A minibinder for endoribonuclease L-PSP

The target is an endoribonuclease L-PSP from the fungal family Dacrymycetaceae. Its site comprises a strand near the amino terminus, neighbouring loops and the end of a helix.

Target sequence: MSVKRITVAEAPTPVAPYSHAVAFNGTLYVSGQIPTVGKTGNIVEGGIREQVRESLTNLKVVLDGAGSGIDMVMKCNVYLKDMNDFNDMNDVYGEFFAEHKPARTAVQVARLPRDVMVEIECVAALKA

The starting design is a 64-residue minibinder that cannot be placed on the target with confidence.

Starting sequence: RTFTEKEAQELADIIKEKYGFKNLTIIEDDGIYIFKANGYEVIVSPENFEEIMKDNGKAYFLRR

The two are predicted to dock like this:
């Protein structure tokens, strides 16, 4: 069994030593997605709802490109700058995951890259 | 010879533009690269990389 390193051409090129995702033994490990827009890497304008939507959109791009999908996600980790944003985050999260509910952890952290309000990572199964 | 991650990205950009793919995924497994787009894929080795580059990104895709 080998480790496969996955890059999605539409996402910003990593400027640090990480891959967009890594696959092993039918399981996909997706790097945390901050709410960057397109290849420019600018942070989406707006508050927590806009940032959660953009982070989840970025996550979906990586999942789809890797041969997985939103419906194949097993575990999500949601990192919030402010836990008071939980209900607003959860509303947008439900747009993606209400049907196929993965396991979830949501926590408040001291600081996120680029001082964003949210970062989301996941572990998913690969489609056969 | 072994080709580099930079060479793989360069070829991916050429293929994406030539065929008009909006999305392209590069999968590296032990020095072998698979380029996937729109349900198609091509496996790139050092030998066929050179041939694809000479032919301006013309590649034979396998439909999954």
């Amino acid at each position: 069994m080998s480790v496969k390193r996955i890059t999605v051409a539409e996402a910003p090129t990593p400027v640090a030593p990480y891959s967009h995702a890594v696959a092993f033994n039918g399981t996909l490990y997706v790097s945390g997605q901050i709410p960057t827009v397109g290849k420019t890497g600018n942070i989406v304008e707006g508050g927590i709802r806009e940032q959660v939507r953009e982070s989840l959109t970025n996550l979906k791009v990586v999942l789809d490109g890797a041969g997985s999908g939103i419906d194949m996600v097993m575990k999500c980790n949601v990192y919030l700058k402010d836990m008071n944003d939980f209900n607003d985050m959860n509303d947008v999260y439900g747009e993606f995951f209400a049907e196929h509910k993965p396991a979830r952890t949501a926590v408040q952290v001291a600081r996120l890259p680029r001082d964003v309000m949210v970062e989301i990572e996941c572990v998913a199964a690969l489609k056969a | 010879r072994t080709f580099t991650e930079k060479e793989a990205q360069e070829l991916a950009d050429i293929i994406k533009e030539k065929y008009g793919f909006k999305n392209l995924t590069i999968i590296e497994d032990d020095g072998i690269y698979i380029f996937k787009a729109n349900g198609y894929e091509v496996i790139v080795s050092p030998e066929n990389f050179e041939e694809i580059m000479k032919d301006n990104g013309k590649a034979y895709f396998l439909r999954r």

All structures and effects on binding described here are computed, not measured. Each round alters the parent, meaning the best design so far, and is compared with it.

Round 1 makes E5P and K6Q in the binder's first helix, a pair predicted to benefit binding. Neither new residue touches the target steadily, so direct contacts do not explain the gain, and neither change can be credited alone. Both are carried forward.

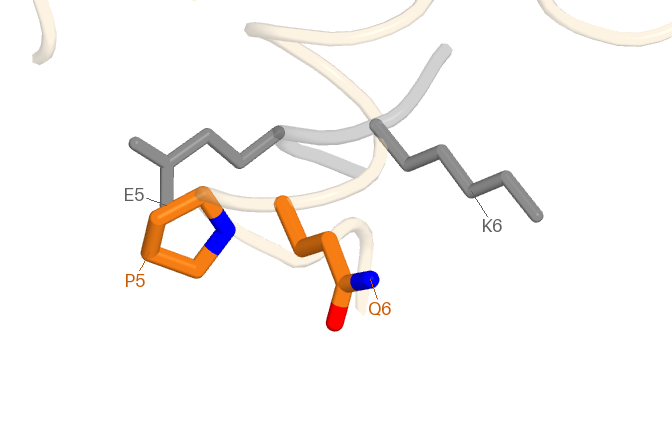
E5P and K6Q, with old side chains gray and new ones orange; target residues, blue in close-ups, are here too distant to be drawn. Here and below, any dashes link polar atoms that lie close in one sampled model; only those that persist from model to model count as bonds in the text.

The N23K mutant of round 2 should bind about as well as the parent. In this binder loop, lysine rests against target Glu10 as asparagine does, forming no salt bridge despite its charge. Binder Asp13 meanwhile loses its salt bridge with target Lys39. The parent is kept.

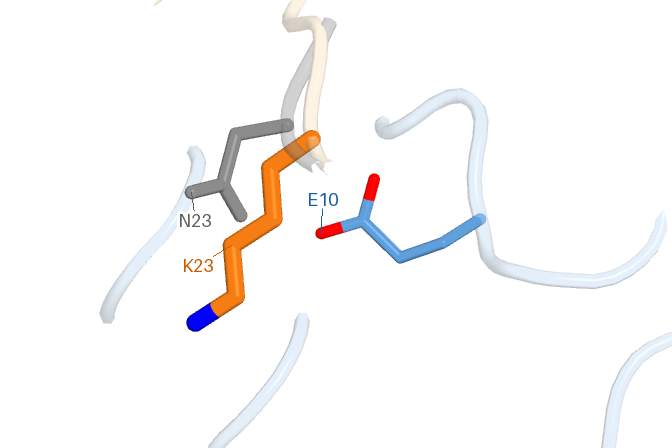
N23K beside target Glu10.

With L24R and I27L, in round 3, predicted binding is greatly diminished. In the parent's first strand, Leu24 lies against target Ala9 and shares a backbone hydrogen bond with it, while Ile27 contacts target Lys4 and Ile6. The variant has no reliable placement and is dropped. Either change may disturb the nonpolar packing that supports the strand.

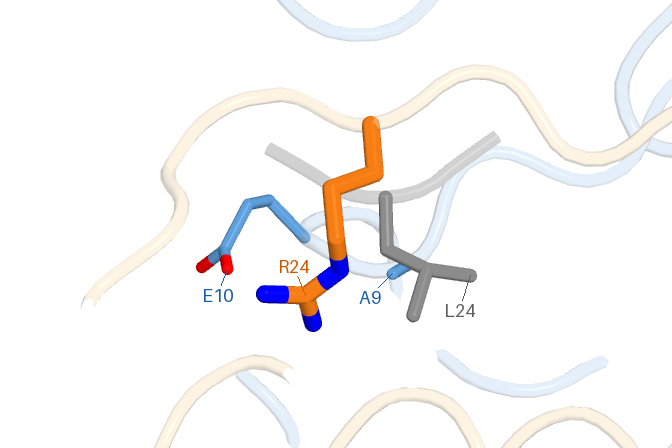
L24R with target Ala9 and Glu10.

In round 4, engagement of the target by the I26F and I27W variant is expected to wane sharply. Binder Ile26 packs against target Thr7 and pairs with its backbone, next to the contacts of binder Ile27. With aromatic rings at both positions, no convincing complex emerges, perhaps because they are too bulky for the paired strands. Both isoleucines stay.

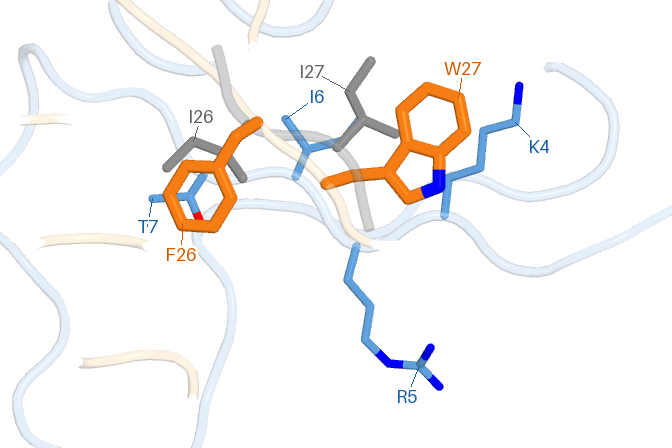
I26F and I27W, laid onto the parent's pose, with target Lys4, Arg5, Ile6 and Thr7.

Round 5 places I26V and E28M in the same strand, producing much looser predicted binding. Binder Glu28 holds target Arg5 through a backbone hydrogen bond, packing and a salt bridge. Methionine cannot supply the charge, and valine offers target Thr7 less surface than isoleucine. Either loss could explain why the variant's position becomes uncertain, and neither change is kept.

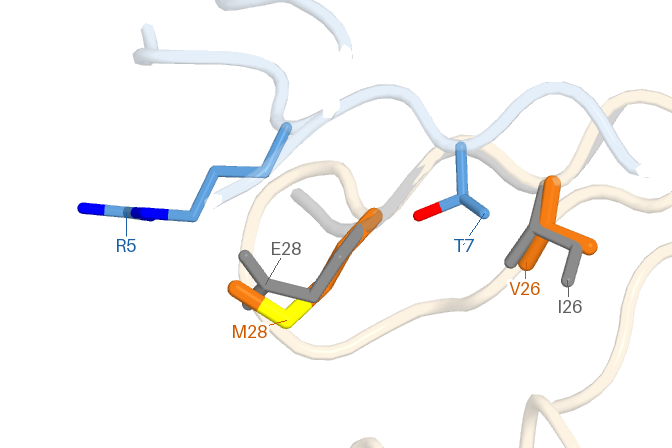
I26V and E28M with target Arg5 and Thr7.

The changes of round 6, K16A and K22P, are computed to be affinity-reducing. In the parent, Lys16 only grazes target Ala9 and Glu10, and Lys22 only grazes that same glutamate, yet the variant lacks a well-defined binding mode. Removing positive charge near an acidic residue may matter, as may constraining a loop with proline. The parent stands.

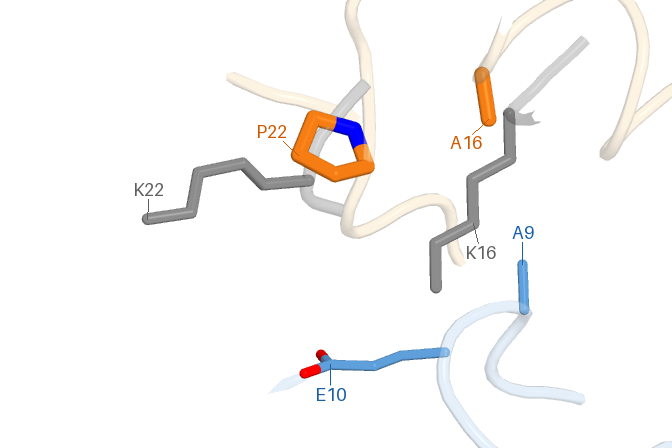
K16A and K22P near target Ala9 and Glu10.

Round 7 tests T25Q alone, which is predicted to be very harmful to binding. Binder Thr25 forms a hydrogen bond to the backbone of target Gly65, at the end of a helix. The glutamine variant cannot be placed reliably and is discarded. Threonine favors strands and holds its hydroxyl close to the main chain, a geometry that a longer, flexible amide probably cannot reproduce.

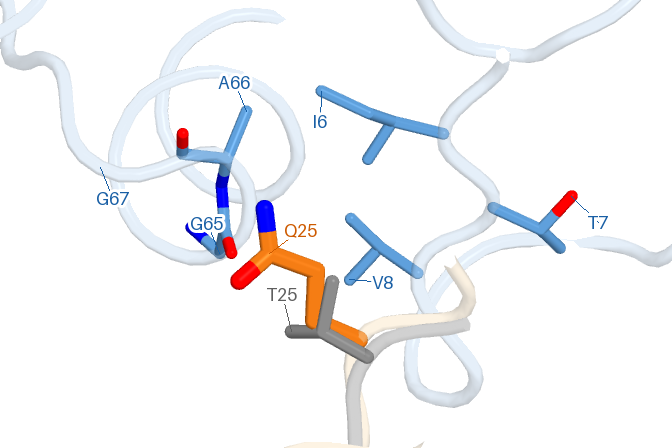
T25Q, laid onto the parent's pose, with target Ile6 to Val8 and Gly65 to Gly67.

The A8I mutant of round 8 should bind more avidly than the parent. Alanine at this position in the first helix makes no lasting contact, whereas isoleucine reaches target Thr7. Nearby, binder Pro5 now meets target Pro14, and binder Gln6 and Gln9 form hydrogen bonds to the backbones of target Pro14 and Ala9, respectively. The larger side chain seems to fill a gap and seat the helix. This variant becomes the parent.

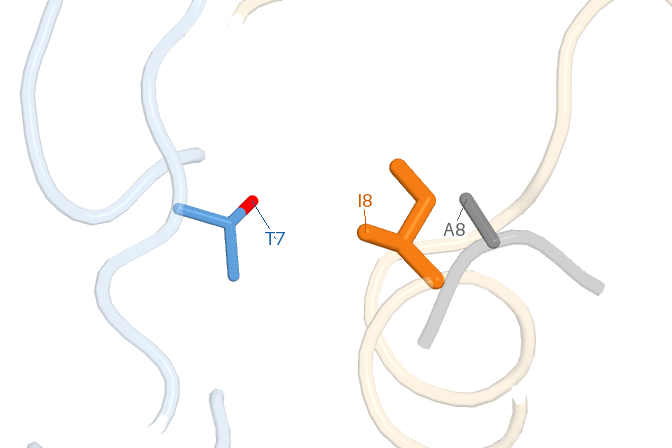
A8I beside target Thr7.

In the presence of Y40K, in round 9, modelled binding appears enhanced. Neither tyrosine nor lysine at this position in the third strand keeps contact with the target, so the effect is presumably indirect. Binder Pro5 gains packing against target Tyr18, and binder Gln9 against target Thr7 and Pro14, although binder Ile26 loses its packing against that threonine. Y40K is retained.

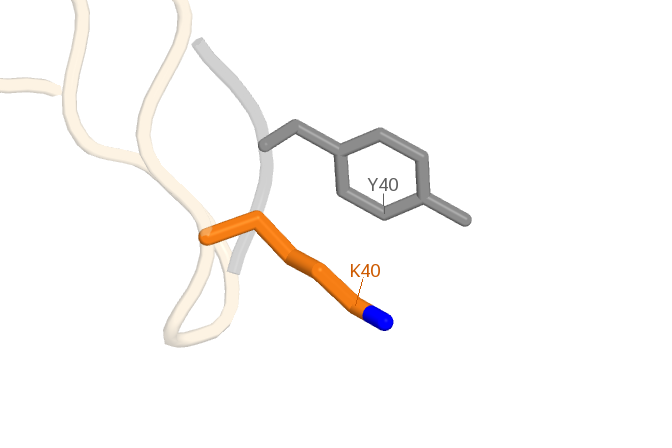
Y40K, with no target residue near enough to be drawn.

In round 10, engagement by the K16L variant is predicted to fall steeply. Lys16, in the first helix, forms a salt bridge with target Glu10 in this parent. Leucine gives that up and lies against target Ala9 instead, as binder Leu24 now does too. Further along the helix, Pro5 loses target Pro14 and Tyr18, and Ile8 loses target Thr7. The lysine may therefore help position the whole helix, and it stays.

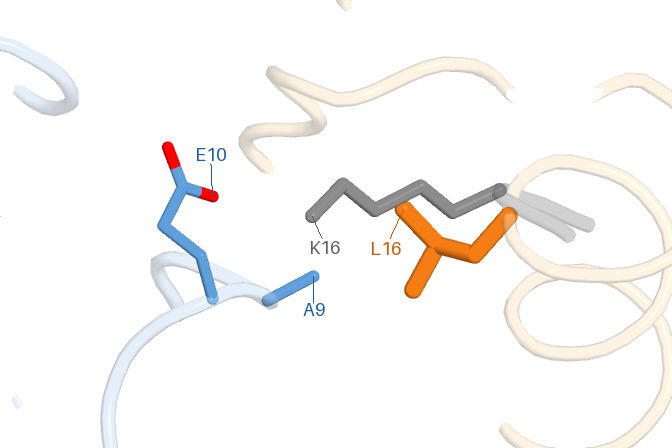
K16L with target Ala9 and Glu10.

Round 11 introduces Q9A, which produces tighter computed binding than the parent shows. Binder Gln9 touches target Thr7, Thr13 and Pro14 and forms a hydrogen bond to the backbone of target Ala9. Alanine keeps only the contacts with Thr13 and Pro14, while binder Asp13 trades its salt bridge with target Lys39 for simple packing. The contacts do not readily explain the gain, though a small, helix-favoring residue may fit more comfortably against the target loop. The change is adopted.

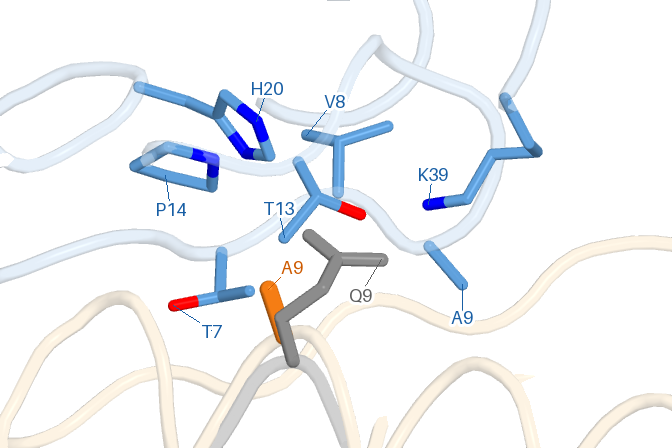
Q9A among target residues including Thr7, Ala9, Thr13, Pro14 and Lys39.

The pair in round 12, K16V and V42Y, is predicted to be affinity-reducing. Binder Lys16 lies against target Ala9 and Glu10, but the shorter valine merely brushes the alanine. Binder Asn23 and Leu24 also lose contacts with target Glu10, although the Asp13 salt bridge to target Lys39 returns. Position 42, in the third strand, has no stable target contact with either side chain, but could act through the fold. Neither change is kept.

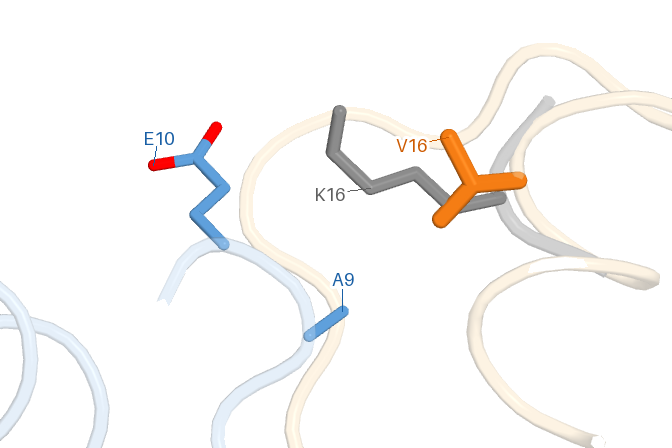
K16V with target Ala9 and Glu10.

Round 13 makes E28D, a change expected to harm binding severely. Binder Glu28 pairs with the backbone of target Arg5 and forms a salt bridge with its side chain. Aspartate preserves the charge, yet no dependable complex is found. Being one methylene shorter, it may reach the arginine poorly, and it is also less suited to a strand. Glutamate remains.

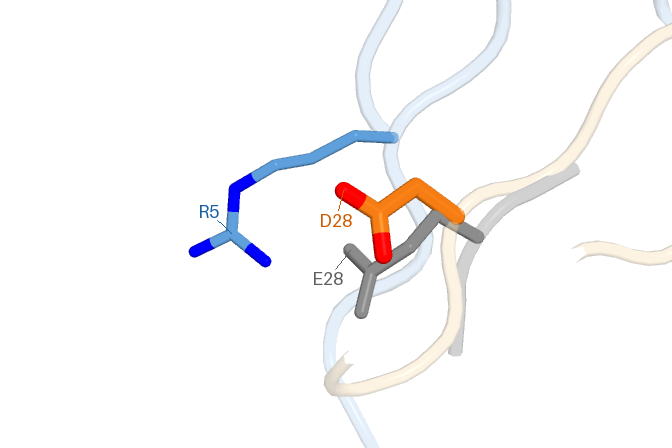
E28D beside target Arg5.

The K16D and D29I mutant of round 14 should bind far less avidly than the parent. Aspartate at position 16 loses the lysine's contacts with target Ala9 and Glu10, and may be repelled by the latter. At position 29, in the first strand, isoleucine still touches target Lys4 but cannot make the aspartate's hydrogen bond to target Ser2. Binder Pro5 also leaves target Tyr18 and Ser19. The two changes cannot be weighed separately, and both are dropped.

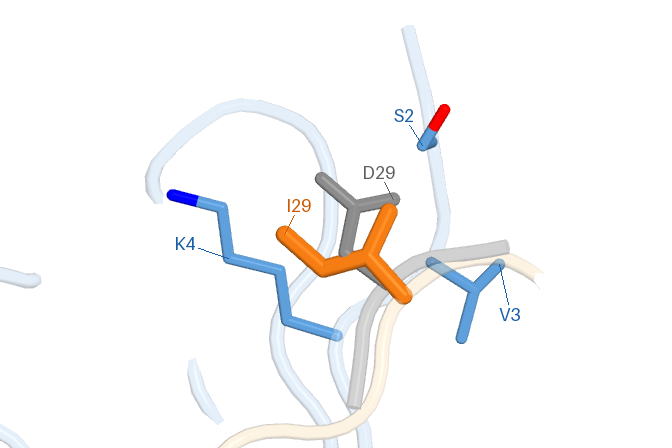
D29I with target Ser2, Val3 and Lys4.

With M53L, in round 15, modelled binding appears much diminished. Position 53 lies in the second helix, where neither residue steadily touches the target. Binder Gln6 loses target Pro14, and binder Asp13 switches from packing to a salt bridge with target Lys39. These small shifts do not account for so large a loss, which may originate in the binder's own packing. Methionine is kept.

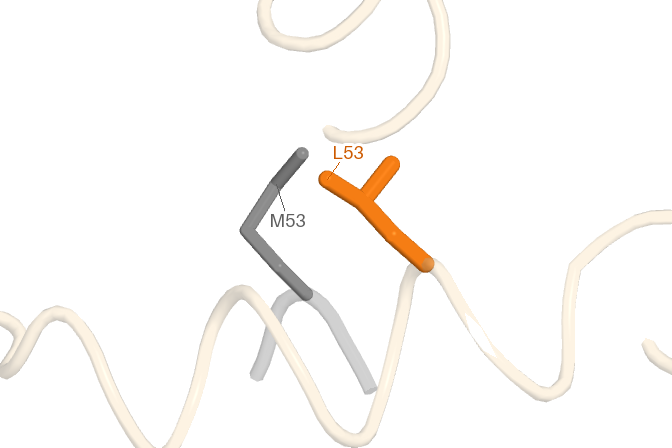
M53L, with no target residue near enough to be drawn.

In round 16, engagement by the K18R and A37I variant is predicted to intensify. The positions lie in the first helix and second strand, and neither holds a target contact before or after. Binder Leu24 gains packing against target Ala9, while binder Gln6 and Asn23 lose theirs against target Pro14 and Glu10, respectively. Arginine suits helices and isoleucine suits strands, so a steadier fold is plausible, but neither change is tested alone. Both enter the parent.

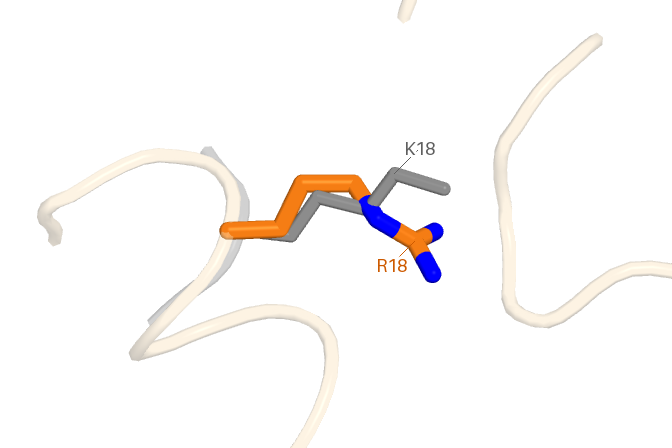
K18R, with no target residue near enough to be drawn.

Round 17 combines two changes in binder loops, N23K and S45N, producing far looser predicted binding. Residue 23 only skims target Glu10 in either form, and residue 45 makes no persistent contact. Binder Lys16 gains contacts with target Ala9, but binder Pro5 loses target Pro14, Tyr18 and Ser19. The neutral result for N23K in round 2 casts suspicion on S45N, although the parent has since changed. The pair is set aside.

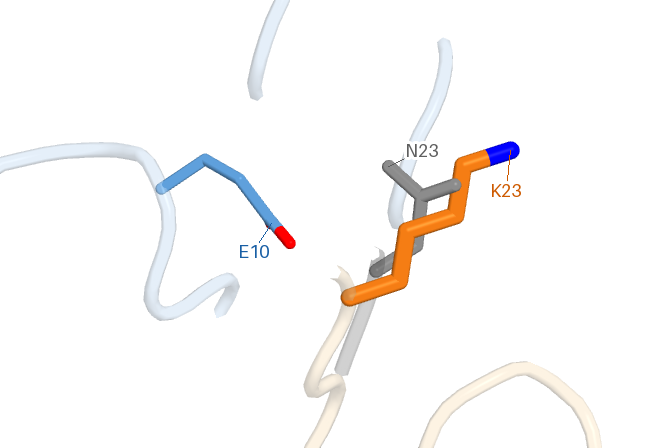
N23K near target Glu10.

The change in round 18, L24K, is computed to be strongly affinity-reducing. Lysine preserves the backbone pairing with target Ala9, but loses leucine's packing against that residue and the backbone hydrogen bond to target Glu10. Binder Ala12 also parts from target Ala9, and binder Pro5 from target Tyr18 and Ser19. Consistent with round 3, this position seems to favor a nonpolar side chain over a long, charged one. Leucine stays.

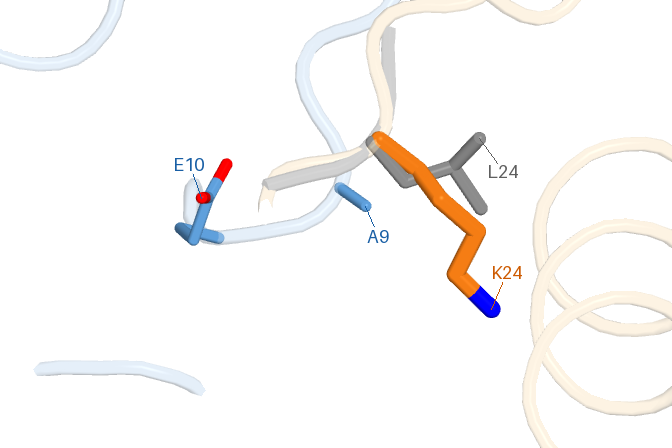
L24K with target Ala9 and Glu10.

The best design is thus that of round 16, carrying E5P, K6Q, A8I, Q9A, K18R, A37I and Y40K. It is predicted to bind far better than the starting design, and its interface is modelled with confidence.

Final sequence: RTFTPQEIAELADIIKERYGFKNLTIIEDDGIYIFKINGKEVIVSPENFEEIMKDNGKAYFLRR

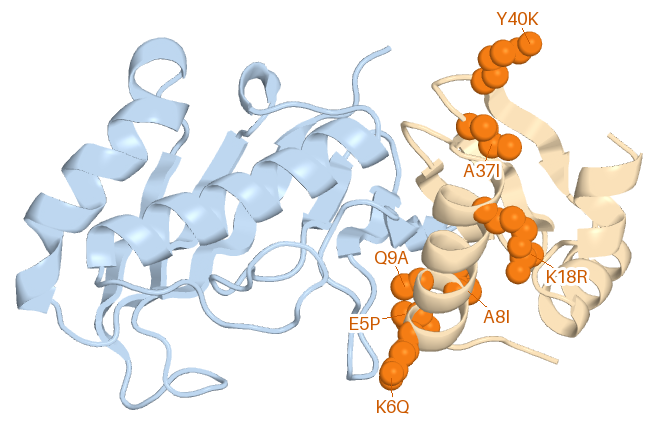
The final complex, with the target pale blue, the binder pale orange and side chains that differ from the start as orange spheres.

Against this target, the predictions favor a binder strand whose backbone pairs at positions 24, 26 and 28 with target Ala9, Thr7 and Arg5. Along it they favor nonpolar Leu24 against target Ala9, short, polar Thr25 at the backbone of target Gly65, and Glu28 with the reach to bridge to target Arg5. Branched Ile26 and Ile27, the latter against target Lys4 and Ile6, and Asp29, bonded to target Ser2, also seem worth keeping, though they are tested only in paired changes.

The binder's first helix supplies the rest of the interface. There the preferred design sets Pro5 against target Pro14, Tyr18 and Ser19, a larger nonpolar Ile8 against target Thr7, and small residues at positions 9 and 12, the latter against target Ala9. Binder Asp13 and Lys16 complement the charges of target Lys39 and Glu10. The predictions argue against positive charge at position 24, glutamine at 25, paired aromatics at 26 and 27, a shorter acid at 28 and removal of Lys16. They also favor retaining binder Met53, a reminder that residues without steady target contacts can still matter greatly.